Client: An arginine sits beside a stretch of hydrophobic side chains on my target, a ParB/Sulfiredoxin domain-containing protein from Thermococci.

The target sequence is: MIRIISREEAFKRAEKIKRENELLYGIPFEIVHKYIRISDIIPTQRELDRRKLEIVIEKTIHGYDAPVIVLEYEGKYYLLDGHHRVYARYVLKLNFVEALVLRPLKPVKIKIEESVSKQGIRKIEDLTIK

My starting minibinder, 81 residues long, is: QKISREEFMKLSKLVEAYLDIFMKSELPKRKKDPDFSEDEFIRELRERAREYLRRKGLNKYGFKEEDYDEEFLRKEMKKYQ

Folding the sequences together gives this model.
């Protein structure tokens, strides 16, 4: 079953992810709500579901407004949630996406860059569609 | 029926996106088949465009199957080869 989350659910997910990261790393994080450039987003998963993507594309053209969730780390944005939403905007030739940006408030070492590098993905257009 | 230029361009992007993601998803799979025929795939794409236009009611806004002819589809398909 394909699930398309609401705007309210996206905000709830961001708060949950914030709390999870605060517990994991022992430091506070904040959520910054802003638009970011899609070309600055590094995906953290490789594959998209074609059926879900078709639905999200259509909803996007008609005003679907659930922000994506990213981790801001060492000047880069790593996508935590919303791969179909970002790709939908990309294929529709849009340059920006509404994001809930999770930002650590103290110095911390996070191994996200190393994990993503092993997958060989670097940008949204590199995602595959299944 | 008539729609604004902005709405027409938006819906045009929707049709193109539908075809683009279908090609990106299916072309790698279909090319593994030794019996793969590019001509047959193009015919399938045209049928899918026609069905999509009808299913989404876009024919009434002036979108036509003829706008997604073989030349257009082959050009788009090269992006995924």
């Amino acid at each position: 079953m394909i699930r398309i989350i609401s705007r309210e659910e996206a905000f709830k997910r961001a708060e949950k992810i914030k709390r999870e990261n605060e517990l994991l790393y022992g430091i506070p994080f904040e959520i910054v709500h802003k638009y970011i450039r899609i070309s600055d987003i590094i995906p953290t998963q490789r594959e998209l579901d074609r059926r879900k993507l078709e639905i999200v594309i259509e909803k996007t053209i008609h005003g679907y407004d659930a922000p994506v969730i990213v981790l801001e780390y060492e000047g880069k944005y790593y996508l935590l949630d919303g791969h179909h939403r970002v790709y939908a905007r990309y294929v529709l030739k849009l340059n920006f996406v509404e994001a809930l940006v999770l930002r650590p408030l103290k110095p911390v070492k996070i191994k996200i860059e190393e994990s993503v590098s092993k997958q060989g993905i670097r940008k949204i257009e590199d995602l595959t569609i299944k | 029926q008539k729609i604004s230029r902005e709405e027409f361009m938006k819906l045009s992007k929707l049709v193109e996106a539908y075809l683009d993601i279908f090609m990106k998803s299916e072309l790698p799979k279909r090319k593994k088949d030794p019996d793969f025929s590019e001509d047959e795939f193009i015919r399938e794409l045209r049928e899918r465009a026609r069905e999509y236009l009808r299913r989404k009611g876009l024919n009434k806004y002036g979108f036509k199957e003829e706008d997604y002819d073989e030349e257009f589809l082959r050009k788009e398909m090269k992006k995924y080869q």

How do the two meet?

Consultant: That arginine, target R50, contacts binder F22, S25 and E26. They belong to the binder's first helix, which also lays L14, A17 and I21 across a patch that includes target I57, I61 and V91. Every structure and binding change here is computed, reflecting a model's assessment of each interface rather than a measurement.

Client: What does N to E at position 59 of the binder do?

Consultant: It is predicted to strengthen binding greatly, so this design becomes the parent. The position lies in a loop, and neither side chain keeps contact with the target, which leaves the gain unexplained by the interface.

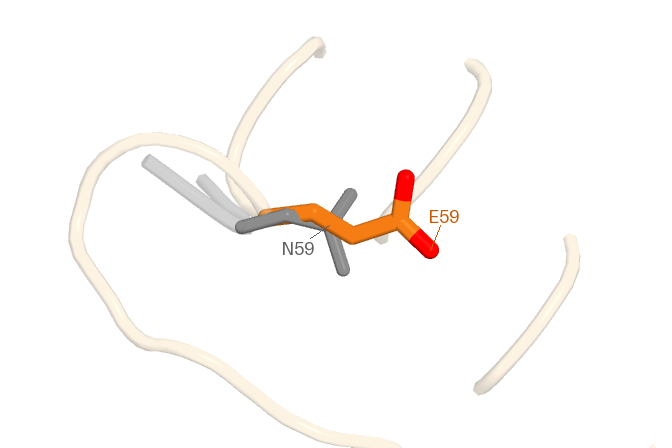
N to E at position 59, with the old side chain gray and the new one orange; target residues, otherwise blue, are too distant to appear. Here and below, any dashes link polar atoms that lie close in one sampled model; the discussion ignores those that don't recur across predictions.

Client: And L to F at position 14?

Consultant: That is predicted to be very damaging. In the parent, L14 rests against target I57 and E58 from the first helix. With F, the binder cannot be placed reliably. The ring may be too bulky for the space, and L14 stays.

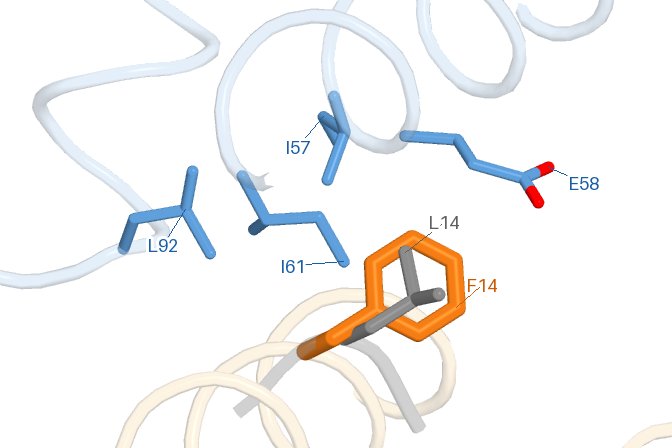
L to F at position 14, beside target I57, E58, I61 and L92.

Client: How about F to E at position 22?

Consultant: Binding is predicted to weaken sharply. F22 lies against target R50, and E forms a salt bridge with it instead. New contacts appear elsewhere, including a salt bridge from binder D20 to target K93, but binder Y18 leaves target E54, I21 leaves target L53, and K24 loses its hydrogen bond to target Y87. The charge pairs seem a poor exchange for the ring's packing and those contacts.

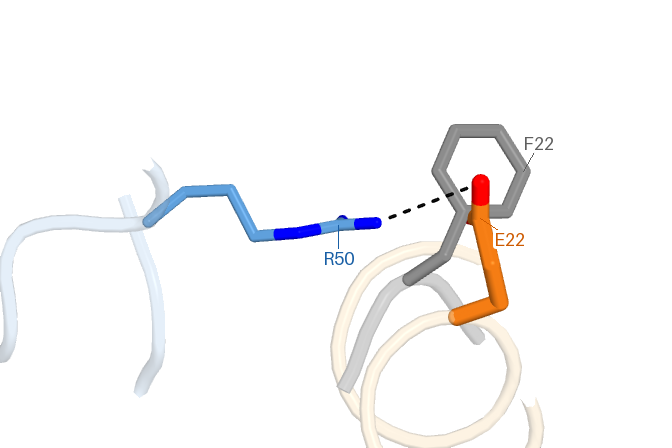
F to E at position 22, with target R50.

Client: What happens with L to V at position 14?

Consultant: The edit is predicted to be highly damaging. V touches target I61 in place of I57 and E58, and added contacts from binder Y18 and D20 do not compensate. Since both a larger and a smaller hydrophobic residue fare badly, leucine's reach and shape probably matter.

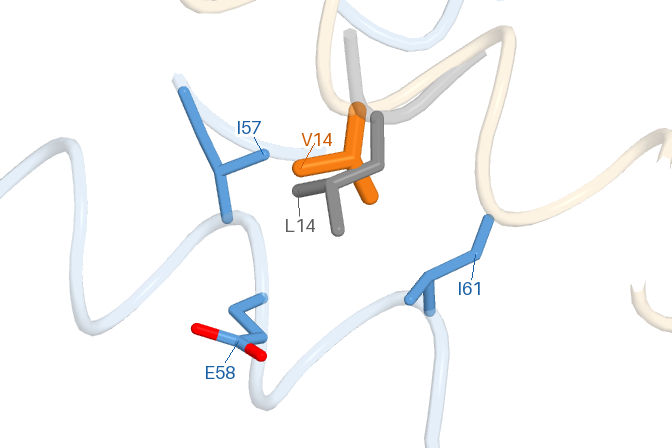
L to V at position 14, near target I57, E58 and I61.

Client: What about L to N at position 45?

Consultant: It is predicted to weaken binding greatly. Neither residue has a lasting target contact from this spot in the second helix, so the contacts offer no explanation. Asparagine is polar and a poor helix former, and it may unsettle the binder's own fold.

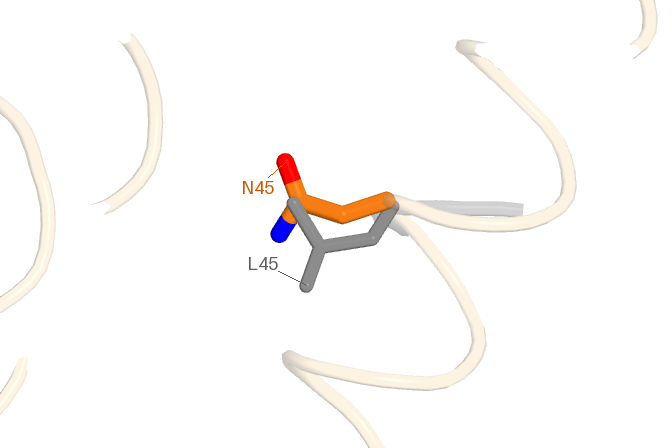
L to N at position 45, with no target residue near enough to draw.

Client: And K to I at position 13?

Consultant: This one is predicted to be tolerated, with little change, so the parent stands. K13, on the first helix, only grazes target L92. Isoleucine settles against it, but neighboring binder L14 loses target I57, and the two effects may cancel.

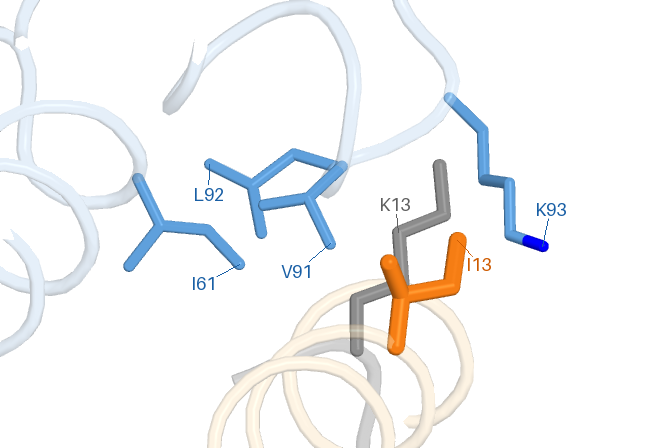
K to I at position 13, alongside target I61, V91, L92 and K93.

Client: How does K to R at position 24 fare?

Consultant: It is predicted to be severely damaging, despite keeping the charge. K24 hydrogen bonds to target Y87 and to the backbone of target E125 and L127. R retains the Y87 bond and the contact with target I129 but loses both backbone bonds, while binder A17 slips off target V91. Lysine's compact amino group likely fits among those partners better than arginine's broad, flat tip.

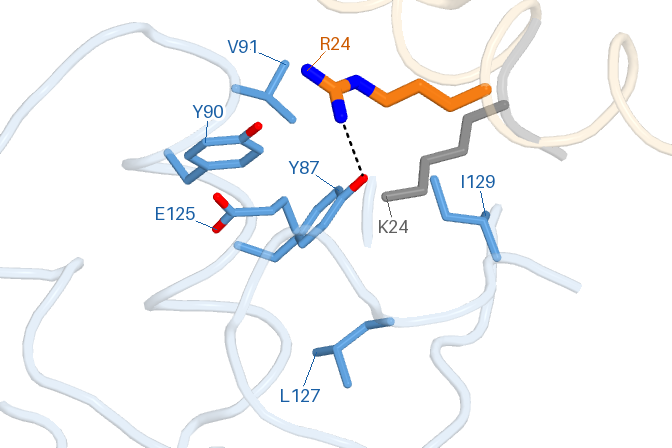
K to R at position 24, among target Y87, Y90, V91, E125, L127 and I129.

Client: What comes of A to Y at position 17?

Consultant: Predicted binding weakens a great deal. A17 sits midway along the first helix, against target I57 and V91. The Y design yields no trustworthy arrangement of the complex, which suggests that a space suited to a methyl group cannot take a ring.

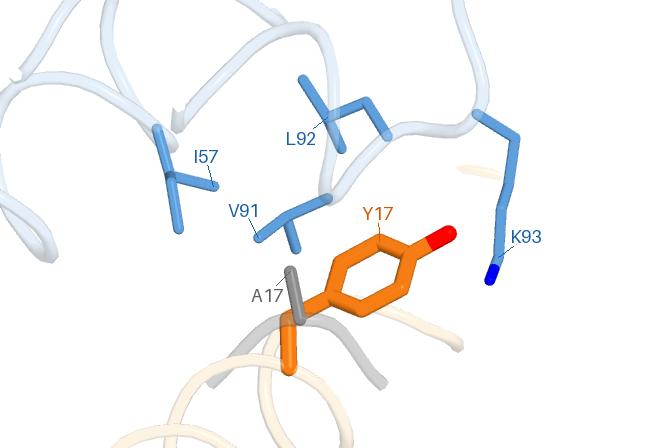
A to Y at position 17, facing target I57, V91, L92 and K93.

Client: And K to Y at position 10?

Consultant: That edit is predicted to be strongly damaging. Both residues lean on target I61 from early in the first helix, and binder K13 even gains contact with target L92. The contacts do not account for the loss, though lysine's charge or flexibility might matter.

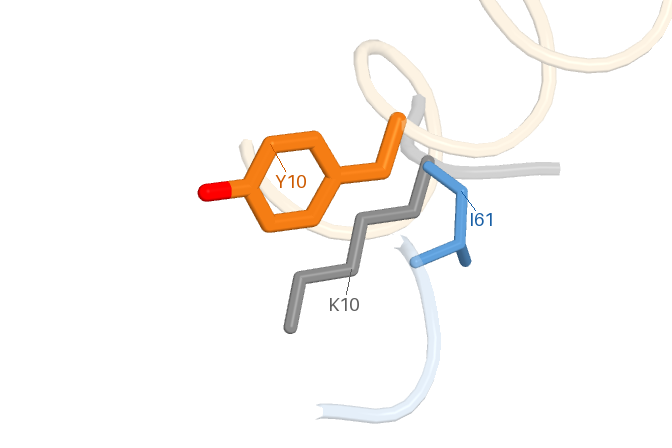
K to Y at position 10, next to target I61.

Client: What does K to R at position 13 do?

Consultant: It is predicted to be advantageous, and R13 joins E59 in the new parent. Where K only brushes target L92, R lies against both L92 and K93 and hydrogen bonds to the L92 backbone. Isoleucine also reaches L92 without a net benefit, so the gain plausibly comes from arginine's longer reach and its hydrogen bond, added without losing other contacts.

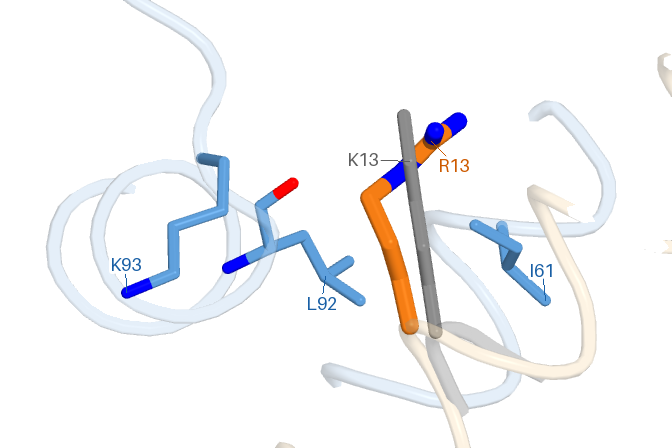
K to R at position 13, with target I61, L92 and K93.

Client: How about Y to K at position 18?

Consultant: The change is predicted to weaken binding markedly. On the first helix, Y18 covers target E54, whereas K makes a salt bridge with target E58. As at position 22, a charge pair apparently cannot replace an aromatic surface, perhaps because water competes well for exposed charges.

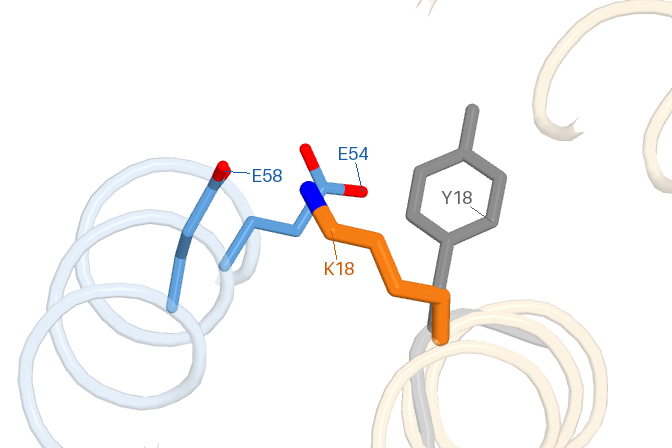
Y to K at position 18, beside target E54 and E58.

Client: And E to L at position 76?

Consultant: It is predicted to be tolerated but brings no clear gain, so it is not carried forward. Neither side chain engages the target from this site in the third helix. Binder D20 picks up target V91, and binder K79 is no longer near the similarly charged target K93, with little apparent effect.

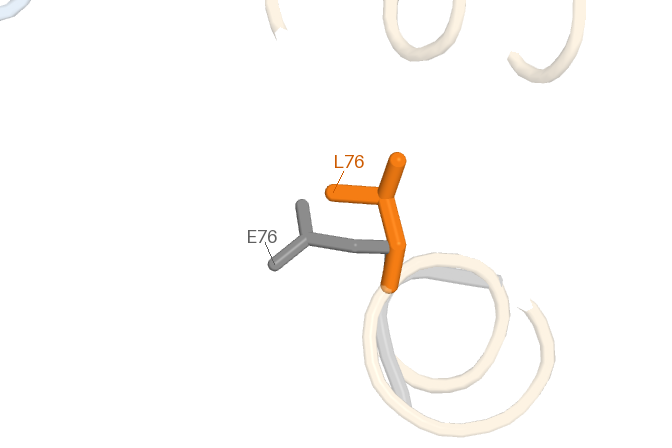
E to L at position 76, with no target residue in drawing range.

Client: What happens with F to Y at position 22?

Consultant: Predicted binding is essentially unchanged, and the parent keeps F. Either ring rests against target R50. Together with the result for E, this suggests that the position benefits from an aromatic face against the arginine, with the hydroxyl making little difference.

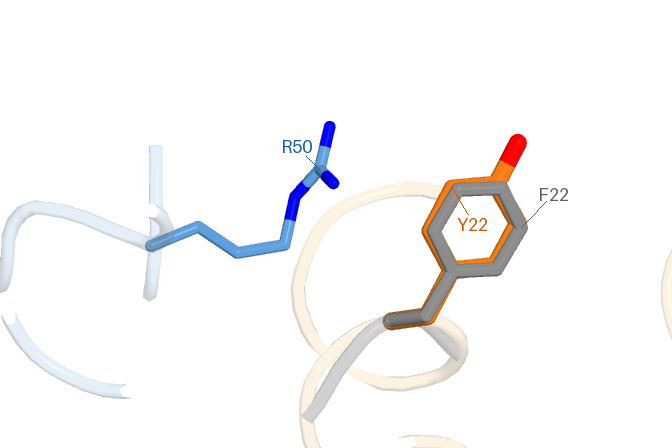
F to Y at position 22, next to target R50.

Client: What about R to K at position 50 of the binder?

Consultant: That is predicted to be neutral, leaving the parent as it is. The binder's own R50 lies in the second helix, and neither it nor K holds a target contact. The edit also preserves the positive charge.

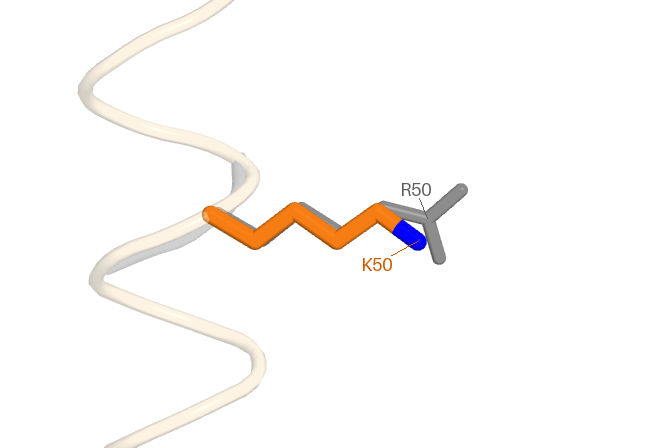
R to K at binder position 50, with no target residue close enough to show.

Client: And S to H at position 12?

Consultant: The edit is predicted to be tolerated, without enough change to adopt it. Although position 12 is on the first helix, neither residue stays in touch with the target, which probably leaves room for the larger side chain.

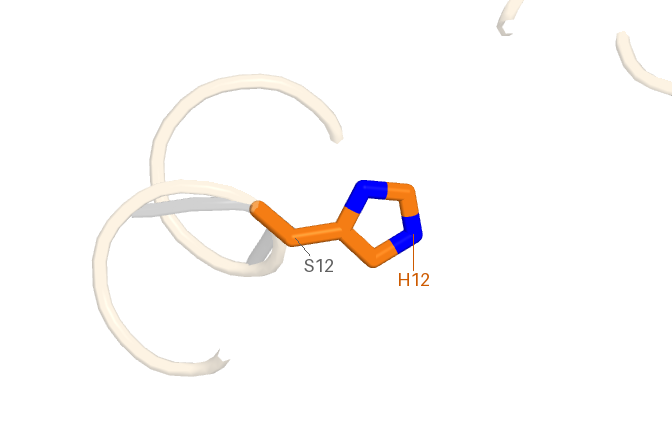
S to H at position 12, with no target residue nearby to draw.

Client: How does S to L at position 25 fare?

Consultant: It is predicted to be very damaging, so S stays. S25 hydrogen bonds to target R50 and to the backbone of target I129, while nestling against that isoleucine. With L, the modelled placement becomes uncertain. Leucine has no hydroxyl for such bonds and may also crowd the site.

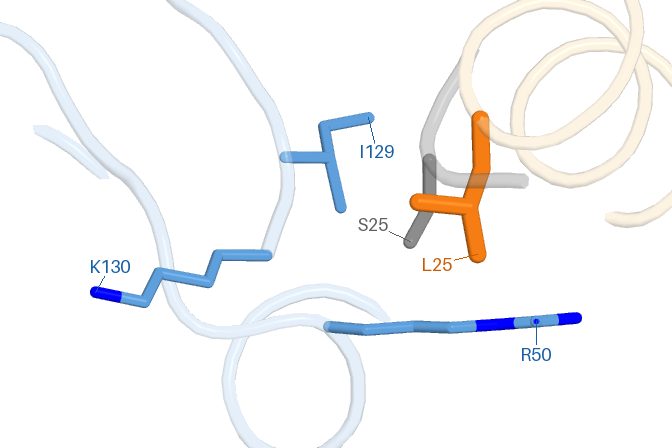
S to L at position 25, near target R50, I129 and K130.

Client: Which design comes out best overall?

Consultant: The one combining N to E at position 59 with K to R at position 13. It is predicted to bind far more strongly than the start, with a confidently modelled interface.

Its sequence is: QKISREEFMKLSRLVEAYLDIFMKSELPKRKKDPDFSEDEFIRELRERAREYLRRKGLEKYGFKEEDYDEEFLRKEMKKYQ

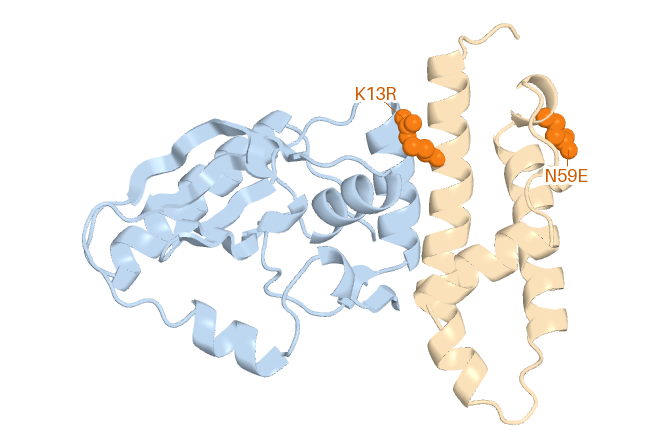
The whole final complex, with the target pale blue, the binder pale orange, and binder R13 and E59 as orange spheres.

Client: So what does this target want from a binder?

Consultant: The predictions favor one helix closely fitted to the patch around target I57 and V91, with leucine at 14, a small residue at 17, and I21, which makes broad contact but is never edited. They favor aromatic rings at 18 and 22, against target E54 and R50, with either F or Y at 22. Polar side chains should reach the target's backbone: R13 to L92, K24 to E125 and L127, and S25 to I129. Lysine is preferred to tyrosine at 10, beside target I61. Away from the interface, the predictions favor binder E59 and L45, for reasons the contacts do not reveal.

The changes they disfavor are added bulk at 14, 17 or 25, a shorter side chain at 14, arginine at 24, and trading either aromatic ring for a salt bridge.